# Reading a nanobody's interface with a YCII-related domain

The surface this nanobody covers is made of helices, neighbouring strands and the loops between them. It belongs to a YCII-related domain-containing protein from the FCB group of bacteria, and it mixes aromatic rings with small residues and exposed positive charges. Every structure and outcome here is computed, with no measured affinity behind it.

Target sequence: MPYRCMLRISFGEVGRSLTADEFATNGEKFKGLMQDWKKAGIRLIGTFGNSAHPGGYAHELLLEVNNYDDVGLIDRGLMREIKFESHQVDFGTAREWAEQGWDDA

Starting nanobody: QVQLQESGGGLVQPGGSLRLSCAASGSISGLNFVGWYRQAPGKQREPVAISISGGSTDYAEPVKGRFTISRDNAQNKVYLQMNSLKPEDTAVYYCWLFDLLNFEVSWGQGTQVTVSS

Structure prediction before any mutation:
């Protein structure tokens, strides 16, 4: 059964202190992590920007993962490789809500 | 991916003002860090101002109170209003953007600002 993760990356004060070169380095490292996730069978469903986040901005990714062990893979990669204020990984079994009662509109 | 192009540079007397503009080929709304760097002859490129989605801004100490960064998300433009210009503000000014969708930094070509006594 596929599981869902919502990954939120908050840049906060750390992001305000990063140089453009540090952002570029973060970008290359993040692309590397995404390749590792793809190789592990993790699928990117979509991405969102959240400008209403209390830290001023958050980048959000909806991922399809194989099991809870993938949460650890994501979490460790972000903590090791990327400079940012914080991140959250919400894990759960998501039912297709369109199948569970969304109107046929 | 995003292309950036600066304009509005030029020669100005000390105490004068200029408004720099940076046009982006893609959306700058909500998803990006945008800002300005400058590079004087023989020096390293240094930060000037940053605008973070959600309205937060920050400035380098030498320009605080004199420079103001702003956005027009509808026109995909970033501005730098430079007041009370000093000879030490003479530099090439670069617009930059960190694209959070692609995790990439983009730079403009630069625009020359010369503050001449």
């Amino acid at each position: 059964m596929p599981y869902r993760c919502m990954l939120r990356i908050s840049f906060g004060e750390v992001g305000r202190s990063l140089t453009a070169d540090e952002f570029a380095t973060n970008g290359e490292k993040f692309k590397g992590l995404m390749q590792d996730w793809k190789k592990a069978g993790i699928r990117l469903i979509g991405t969102f920007g959240n400008s209403a986040h209390p830290g001023g901005y958050a980048h959000e990714l909806l991922l399809e993962v194989n099991n809870y062990d993938d949460v650890g893979l994501i979490d460790r990669g972000l903590m090791r490789e990327i400079k940012f204020e914080s991140h959250q990984v919400d894990f759960g079994t998501a039912r297709e809500w369109a199948e569970q009662g969304w109107d046929d509109a | 991916q995003v292309q950036l192009q600066e304009s509005g540079g030029g020669l100005v007397q000390p105490g004068g003002s200029l408004r720099l503009s940076c046009a982006a080929s893609g959306s700058i709304s909500g998803l990006n860090f945008v800002g300005w760097y400058r590079q004087a002859p023989g020096k390293q490129r240094e930060p000037v101002a940053i605008s973070i989605s959600g309205g937060s801004t920050d400035y380098a100490e030498p320009v605080k109170g004199r420079f103001t960064i702003s956005r027009d998300n509808a026109q995909n433009k970033v501005y730098l209003q430079m007041n009370s210009l000093k000879p030490e503000d003479t530099a090439v000014y670069y617009c930059w953007l960190f694209d959070l969708l692609n995790f990439e930094v983009s730079w403009g070509q630069g625009t020359q600002v010369t503050v001449s006594s």

Numbering runs sequentially along each chain and follows no antibody scheme. All mutations are in the nanobody, or binder. Each mutant is built from and compared with the working design, the best one so far.

## The binding loops and the target's aromatic patch

What does I52L+S56E do in CDR2?

Prediction: The modelled interface deteriorates. Binder Ile52 rests against target Arg16, which binder Ser56 only grazes. A glutamate could in principle pair with that arginine, but the mutant has no reliable placement, so its contacts cannot explain the result.

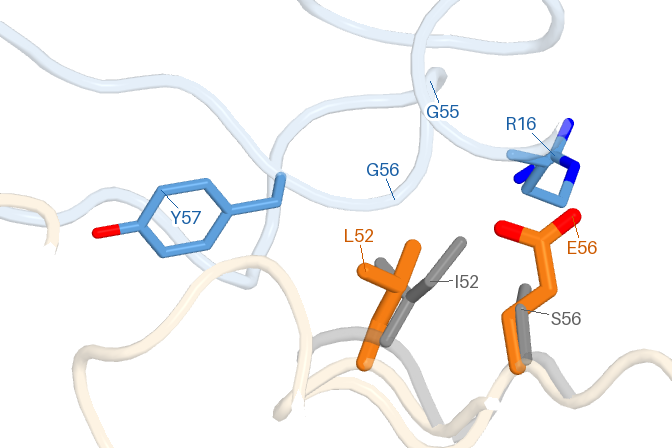
I52L+S56E is laid onto the earlier pose near target Arg16 and Tyr57, with old side chains gray, new ones orange and target residues blue. These views use one predicted model apiece and draw its polar contacts as dashes; the text goes by what most predictions agree on, which may be fewer bonds.

How does CDR1 respond to G30P+F33W?

Prediction: This mutant is predicted to bind more weakly. Binder Gly30 makes a backbone hydrogen bond to target Tyr57, and binder Phe33 lies against target Phe11, Gly15 and Phe23. The new pose is uncertain. Proline restricts the backbone and tryptophan needs more room, so either could disturb this fit.

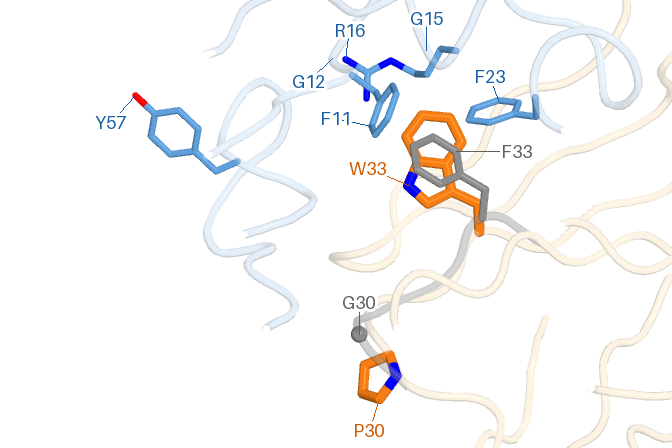
G30P+F33W is shown with target Phe11, Gly15, Phe23 and Tyr57.

What follows from W96Y+L100F+L101F in CDR3?

Prediction: Predicted affinity falls. Binder Trp96 covers target Ala20 and Phe23. Binder Leu100 meets target Phe11 and Tyr57 and bonds through its backbone to target His59, while binder Leu101 skims target Thr47 and His59. Reshaping all three may upset the loop, though no dependable pose shows how.

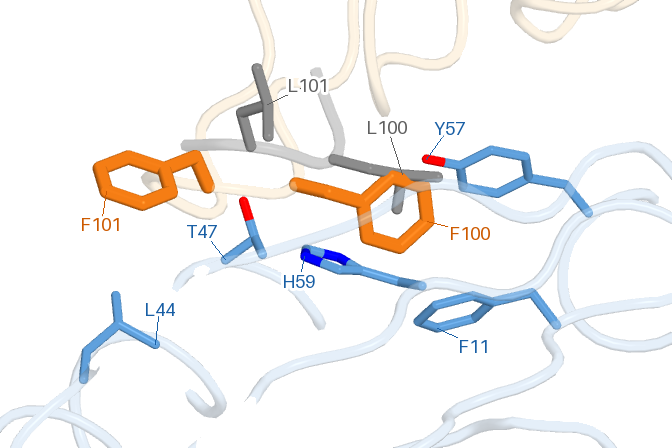
L100F+L101F is shown near target Phe11, Thr47, Tyr57 and His59.

What is the effect of F33S+F98W?

Prediction: The result is a predicted loss. Binder Phe33 and Phe98 both press on target Phe23. Serine removes one ring and tryptophan enlarges the other, a trade that may not preserve the shared hydrophobic surface. The mutant's position is unresolved.

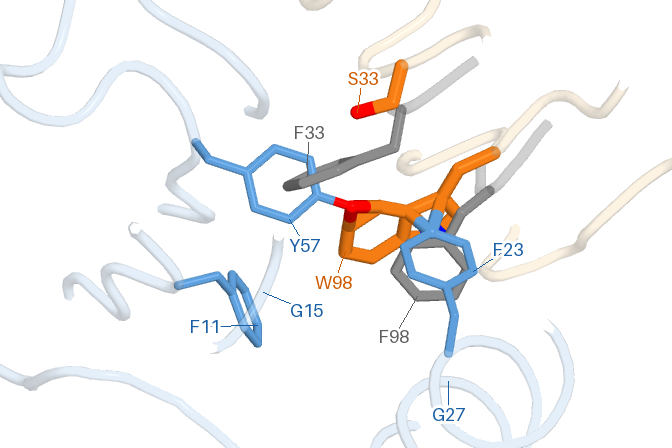
F33S+F98W is shown with target Phe11, Gly15 and Phe23.

How does L31V+S53G+W96F fare?

Prediction: Weaker binding is expected. Binder Ser53 leans on target Tyr57, binder Leu31 brushes it, and binder Trp96 sits over target Ala20 and Phe23. Every replacement is smaller and could leave a gap, but there is no trustworthy pose to confirm this.

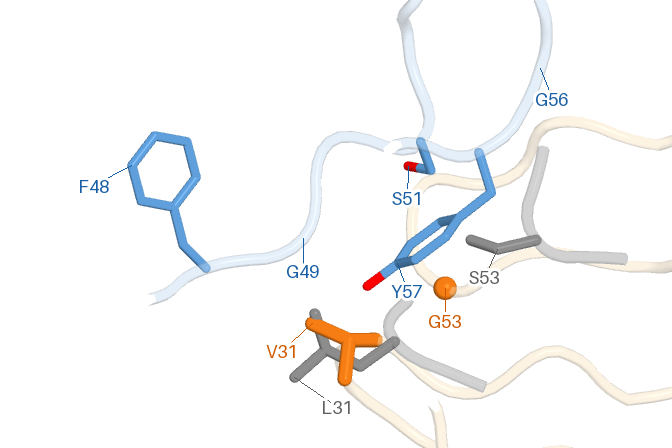
L31V+S53G is shown near target Ser51, Gly56 and Tyr57.

And L31I+G54N+W96L?

Prediction: Modelled binding weakens, and the pose is doubtful. Binder Leu31 and Gly54 have only glancing contact with target Tyr57 and Ser51, respectively, so the clearest thing removed is the broad ring of binder Trp96. Three different losing mutants replace that tryptophan, which suggests it matters, although none changes it alone.

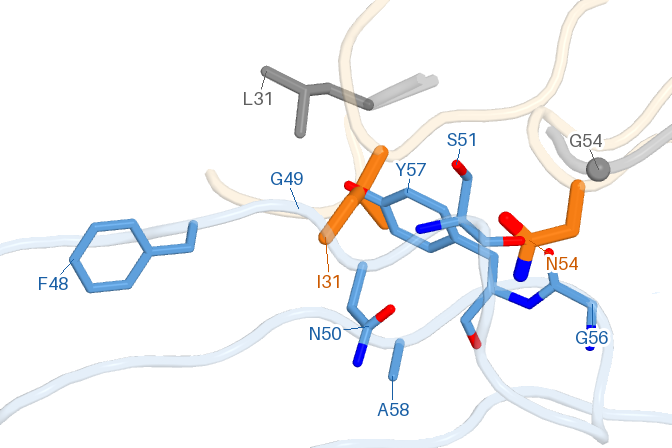
L31I+G54N is laid onto the earlier pose near target Ser51 and Tyr57.

## CDR3 and the helical face

What happens with G30D+F98Y+L101Y?

Prediction: The modelled interface improves, and this mutant becomes the working design. Binder Tyr98 keeps the old contact with target Phe23, adds target Phe11, Gly27 and His59, and hydrogen-bonds to that histidine. Tyrosine plausibly suits a site where a hydrophobic patch borders a polar group. Binder Tyr101 settles onto target Phe48 and Gly49, whereas binder Asp30 gives up the backbone bond to target Tyr57 and just reaches target Ser51.

Nearby, binder Leu100 exchanges target Phe11 and Tyr57 for Ala58, and binder Phe103 picks up target Met34. The credit belongs to the three mutations as a set.

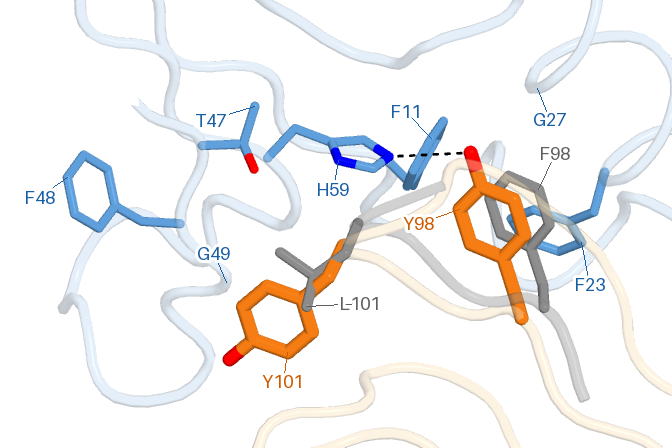
F98Y+L101Y is shown with target Phe11, Phe23, Phe48, Gly49 and His59.

Where does Y98A+F103L lead?

Prediction: Predicted affinity falls sharply. Alanine strips away the ring and hydroxyl of binder Tyr98, while leucine trims binder Phe103, which spans target Gly27, Phe30, Lys31, Met34 and His59. Lost packing along the helix is a likely cause, but the mutant cannot be placed with confidence and this pair does not separate the two effects.

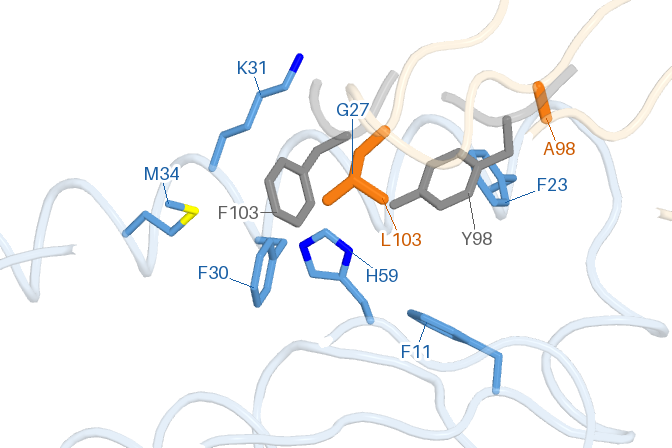
Y98A+F103L is shown with target Phe23, Gly27, Phe30 and His59.

What does I52Y+F103S do?

Prediction: The predicted loss is large, and no convincing pose emerges. A small, polar serine probably cannot replace binder Phe103 against target Phe30 and the hydrocarbon stem of target Lys31. Tyrosine also puts a bulky ring where binder Ile52 meets target Arg16, which may contribute.

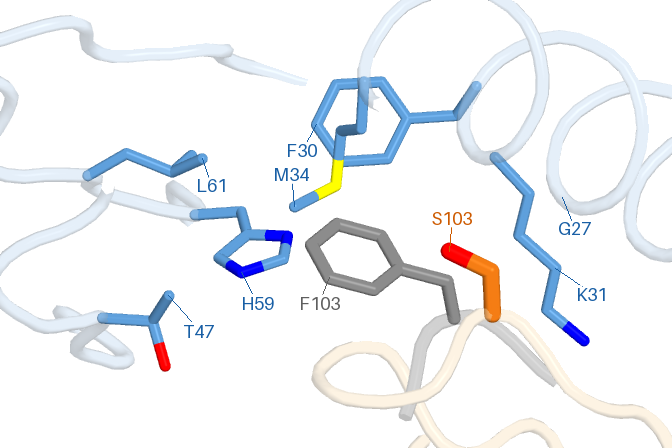
F103S is shown with target Gly27, Phe30, Lys31 and Met34.

How does the end of CDR3 take E104D+V105M?

Prediction: The mutant is predicted to bind more weakly. Binder Glu104 forms a salt bridge with target Lys31, and binder Val105 nestles against target Ala20, Phe23 and Ala24. Aspartate keeps the charge with less reach, and methionine may be too long for this shallow site. Both ideas are inferences, since the new pose is unreliable.

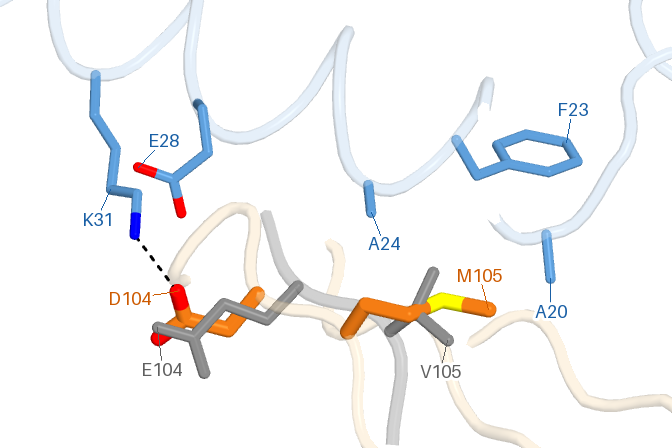
E104D+V105M is shown with target Ala20, Phe23, Ala24 and Lys31.

What comes of F33Q+Y98N?

Prediction: The modelled interface deteriorates badly. Binder Phe33 and Tyr98 both lie against target Phe11 and Phe23. Amides can form hydrogen bonds but offer little hydrophobic surface to such rings, which may be why the mutant finds no clear position.

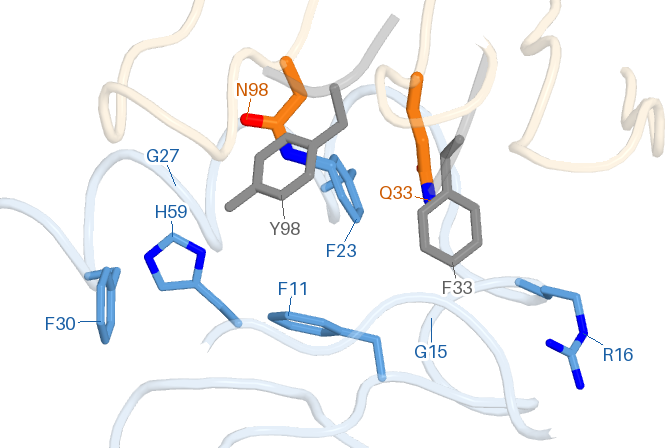
F33Q+Y98N is shown with target Phe11, Phe23 and His59.

How does I52Q+V105I compare?

Prediction: Computed binding is weaker. Glutamine makes the binder's contact with target Arg16 more polar, and isoleucine adds a carbon where binder Val105 meets target Ala20, Phe23 and Ala24. Crowding there would also fit the methionine mutant, but the pose is uncertain and the paired mutation clouds the cause.

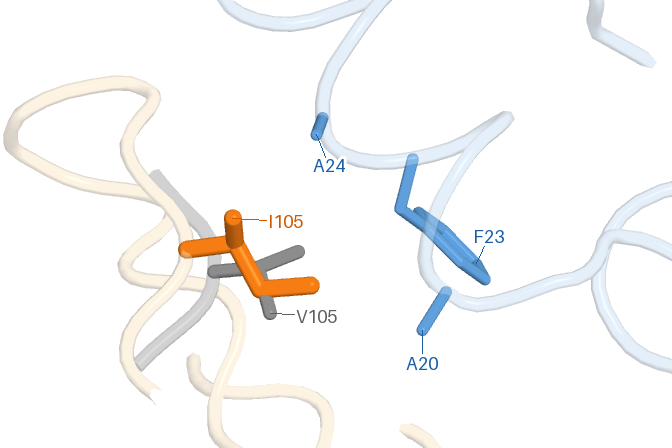
V105I is shown with target Ala20, Phe23 and Ala24.

## CDR2 and the region around target Arg16

What is the outcome of D58N+F103L?

Prediction: This pair gives a predicted gain and is carried forward. Binder Asp58 hardly reaches target Arg16, but Asn58 lies against it and hydrogen-bonds to its backbone. Unlike a carboxylate, an amide can donate a hydrogen bond, which may explain the fit. Binder Ile50 gains target Arg16 and Phe23, and binder Ile52 gains target Gly15.

Binder Leu103 keeps target Gly27, Phe30 and Lys31 but lets go of Met34 and His59. Binder Tyr98 and Leu100 also lose their hydrogen bonds to target His59, so those appear dispensable. Since leucine is tolerated here, the earlier Y98A+F103L loss probably owes more to Y98A.

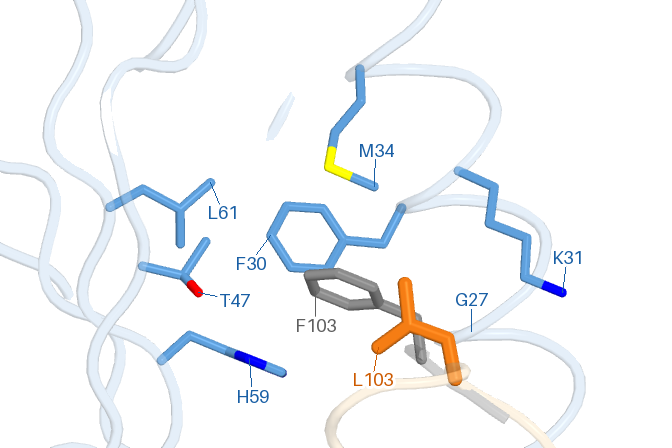
F103L is shown with target Gly27, Phe30, Lys31, Met34 and His59.

What does S53H+S56P bring?

Prediction: Predicted affinity falls. Both binder serines make only light contact, whereas His53 bonds to the backbone of target Ser51 and Pro56 rests on target Arg16. Binder Leu100 also regains target Phe11. However, binder Ile50 loses target Phe23, binder Ile52 loses target Gly15, and binder Thr57 loses its backbone bond to target Arg16. The new contacts seem to come at the expense of the loop's wider fit.

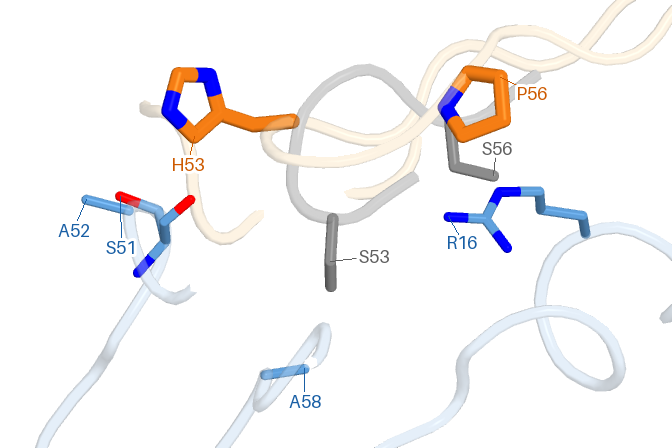
S53H+S56P is shown with target Arg16, Ser51 and Ala58.

How does D30S+S56H+N58D perform?

Prediction: The modelled interface deteriorates. Restoring binder Asp58 reduces the packing and hydrogen bond at target Arg16 to a passing touch. Binder His56 grazes that arginine just as serine does, and binder Ser30 loses the faint contact with target Ser51. The reversal supports asparagine at binder position 58 without isolating it.

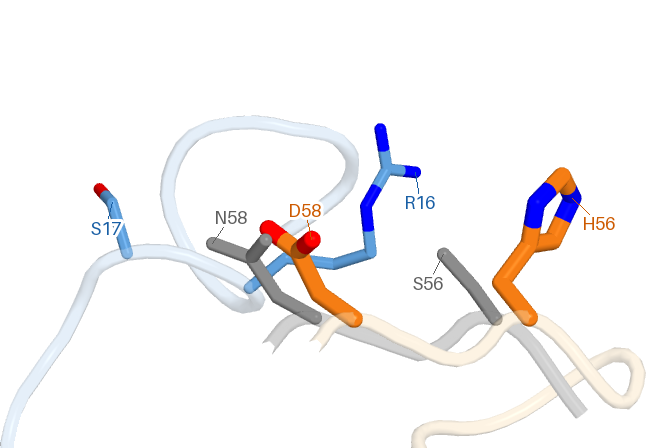
S56H+N58D is shown with target Arg16 and Ser17.

What about T57S+L100V+V105M?

Prediction: Much weaker binding is expected, with no settled pose. Binder Thr57 bonds to target Arg16 through its backbone, which serine could also do. Valine shortens binder Leu100 beside target Ala58 and His59, and methionine again lengthens binder Val105 against the helix. Those changes in shape are the likelier causes.

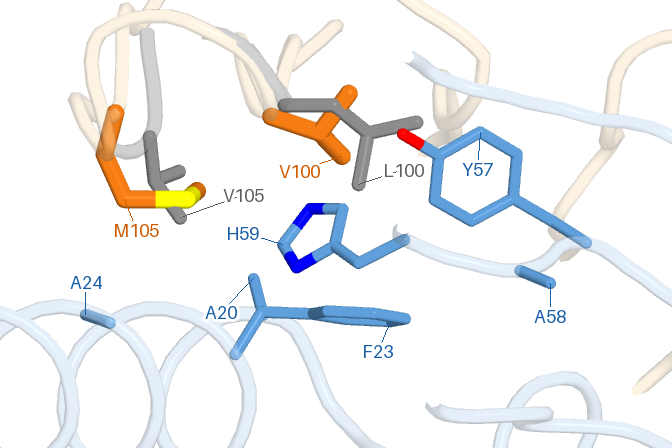
L100V+V105M is shown with target Ala20, Phe23, Ala24, Ala58 and His59.

What results from I52L+G54P?

Prediction: The mutant is predicted to bind more tightly and becomes the working design. Binder Leu52 keeps target Gly15 and Arg16 and extends to target Tyr57. Binder Ser56 gains a hydrogen bond to target Arg16 as binder Thr57 loses its own. Binder Pro54, like the glycine it replaces, has no lasting target contact, so any benefit may come from stiffening the loop. I52L also occurs in the losing I52L+S56E, so its value may depend on its neighbours.

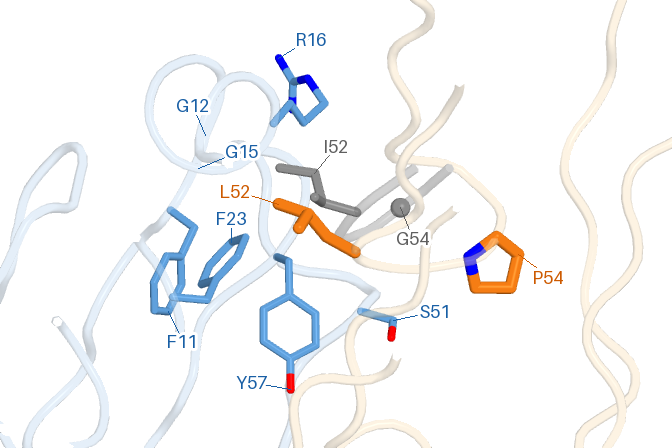
I52L+G54P is shown with target Gly15, Arg16 and Tyr57.

What does L31I+L52G change?

Prediction: Predicted affinity drops steeply. Binder position 31 moves from target Phe48 to Gly49, Ser51 and Tyr57, adding a backbone bond to the tyrosine. Binder Gly52, with no side chain, abandons target Gly15 and Arg16 and scarcely meets Tyr57. The CDR1 contacts apparently cannot make up for the space left in CDR2.

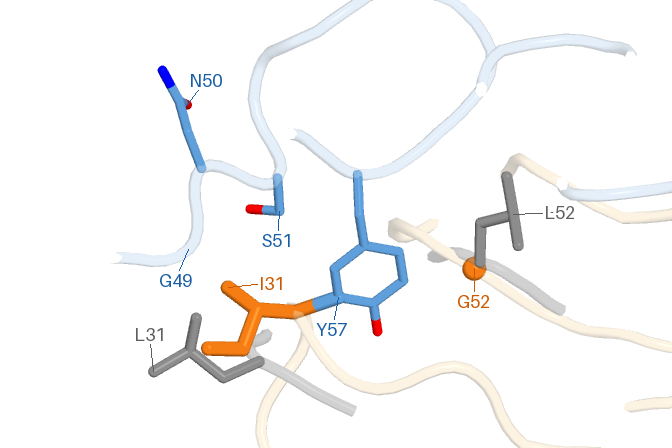
L31I+L52G is shown with the old binder laid onto the new pose, near target Gly49, Ser51 and Tyr57.

How does D30L+S53L+N58E turn out?

Prediction: There is a large predicted loss. In the working design, binder Asp30 now lies on target Gly49 and bonds through its backbone to target Tyr57, while Leu30 only skims target Ser51 and Ala52. Binder Leu53 stays on target Ser51 but lacks the serine's bond to the backbone of target Gly56. Binder Glu58 still touches target Arg16, without the asparagine's backbone bond. Losing this polar network plausibly explains the result.

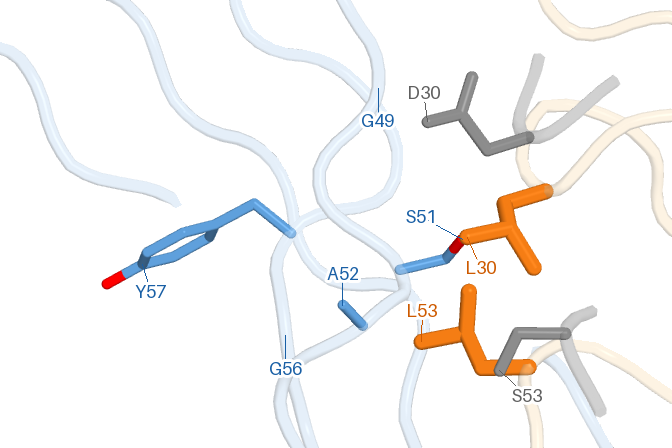
D30L+S53L is shown with target Gly49, Ser51, Gly56 and Tyr57.

## The whole interface

The best design overall carries G30D+I52L+G54P+D58N+F98Y+L101Y+F103L. It is predicted to bind far more tightly than the starting nanobody, and its modelled interface is moderately confident.

Final nanobody: QVQLQESGGGLVQPGGSLRLSCAASGSISDLNFVGWYRQAPGKQREPVAISLSPGSTNYAEPVKGRFTISRDNAQNKVYLQMNSLKPEDTAVYYCWLYDLYNLEVSWGQGTQVTVSS

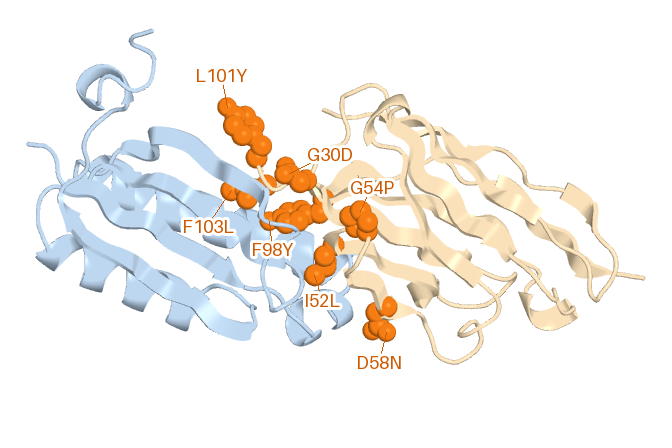
The final complex is shown with the target pale blue, the binder pale orange and side chains that differ from the start as orange spheres.

The predictions favor a hydrophobic core around target Phe23, with aromatic rings at binder positions 33, 96 and 98. Compact Val105 and framework Tyr37 and Trp107 cover target Ala20. Further along the helix, binder position 103 suits leucine or phenylalanine, and binder Glu104 pairs with target Lys31. Binder Leu100 lies across target Phe11, Tyr57 and His59, with binder Tyr101 on target Thr47.

Around target Arg16, the models favor aliphatic packing from binder Ile50 and Leu52, with neutral hydrogen-bonding partners at binder Ser56 and Asn58 and proline at binder position 54. Binder Asp30 and Ser53 secure the region around target Gly56 and Tyr57.

The predictions argue against small or polar replacements in the core, larger side chains at binder position 105, glycine at binder position 52, and acidic residues at binder positions 56 or 58, despite the arginine's charge. Every mutant combines mutations, so these preferences are inferences about residues working together.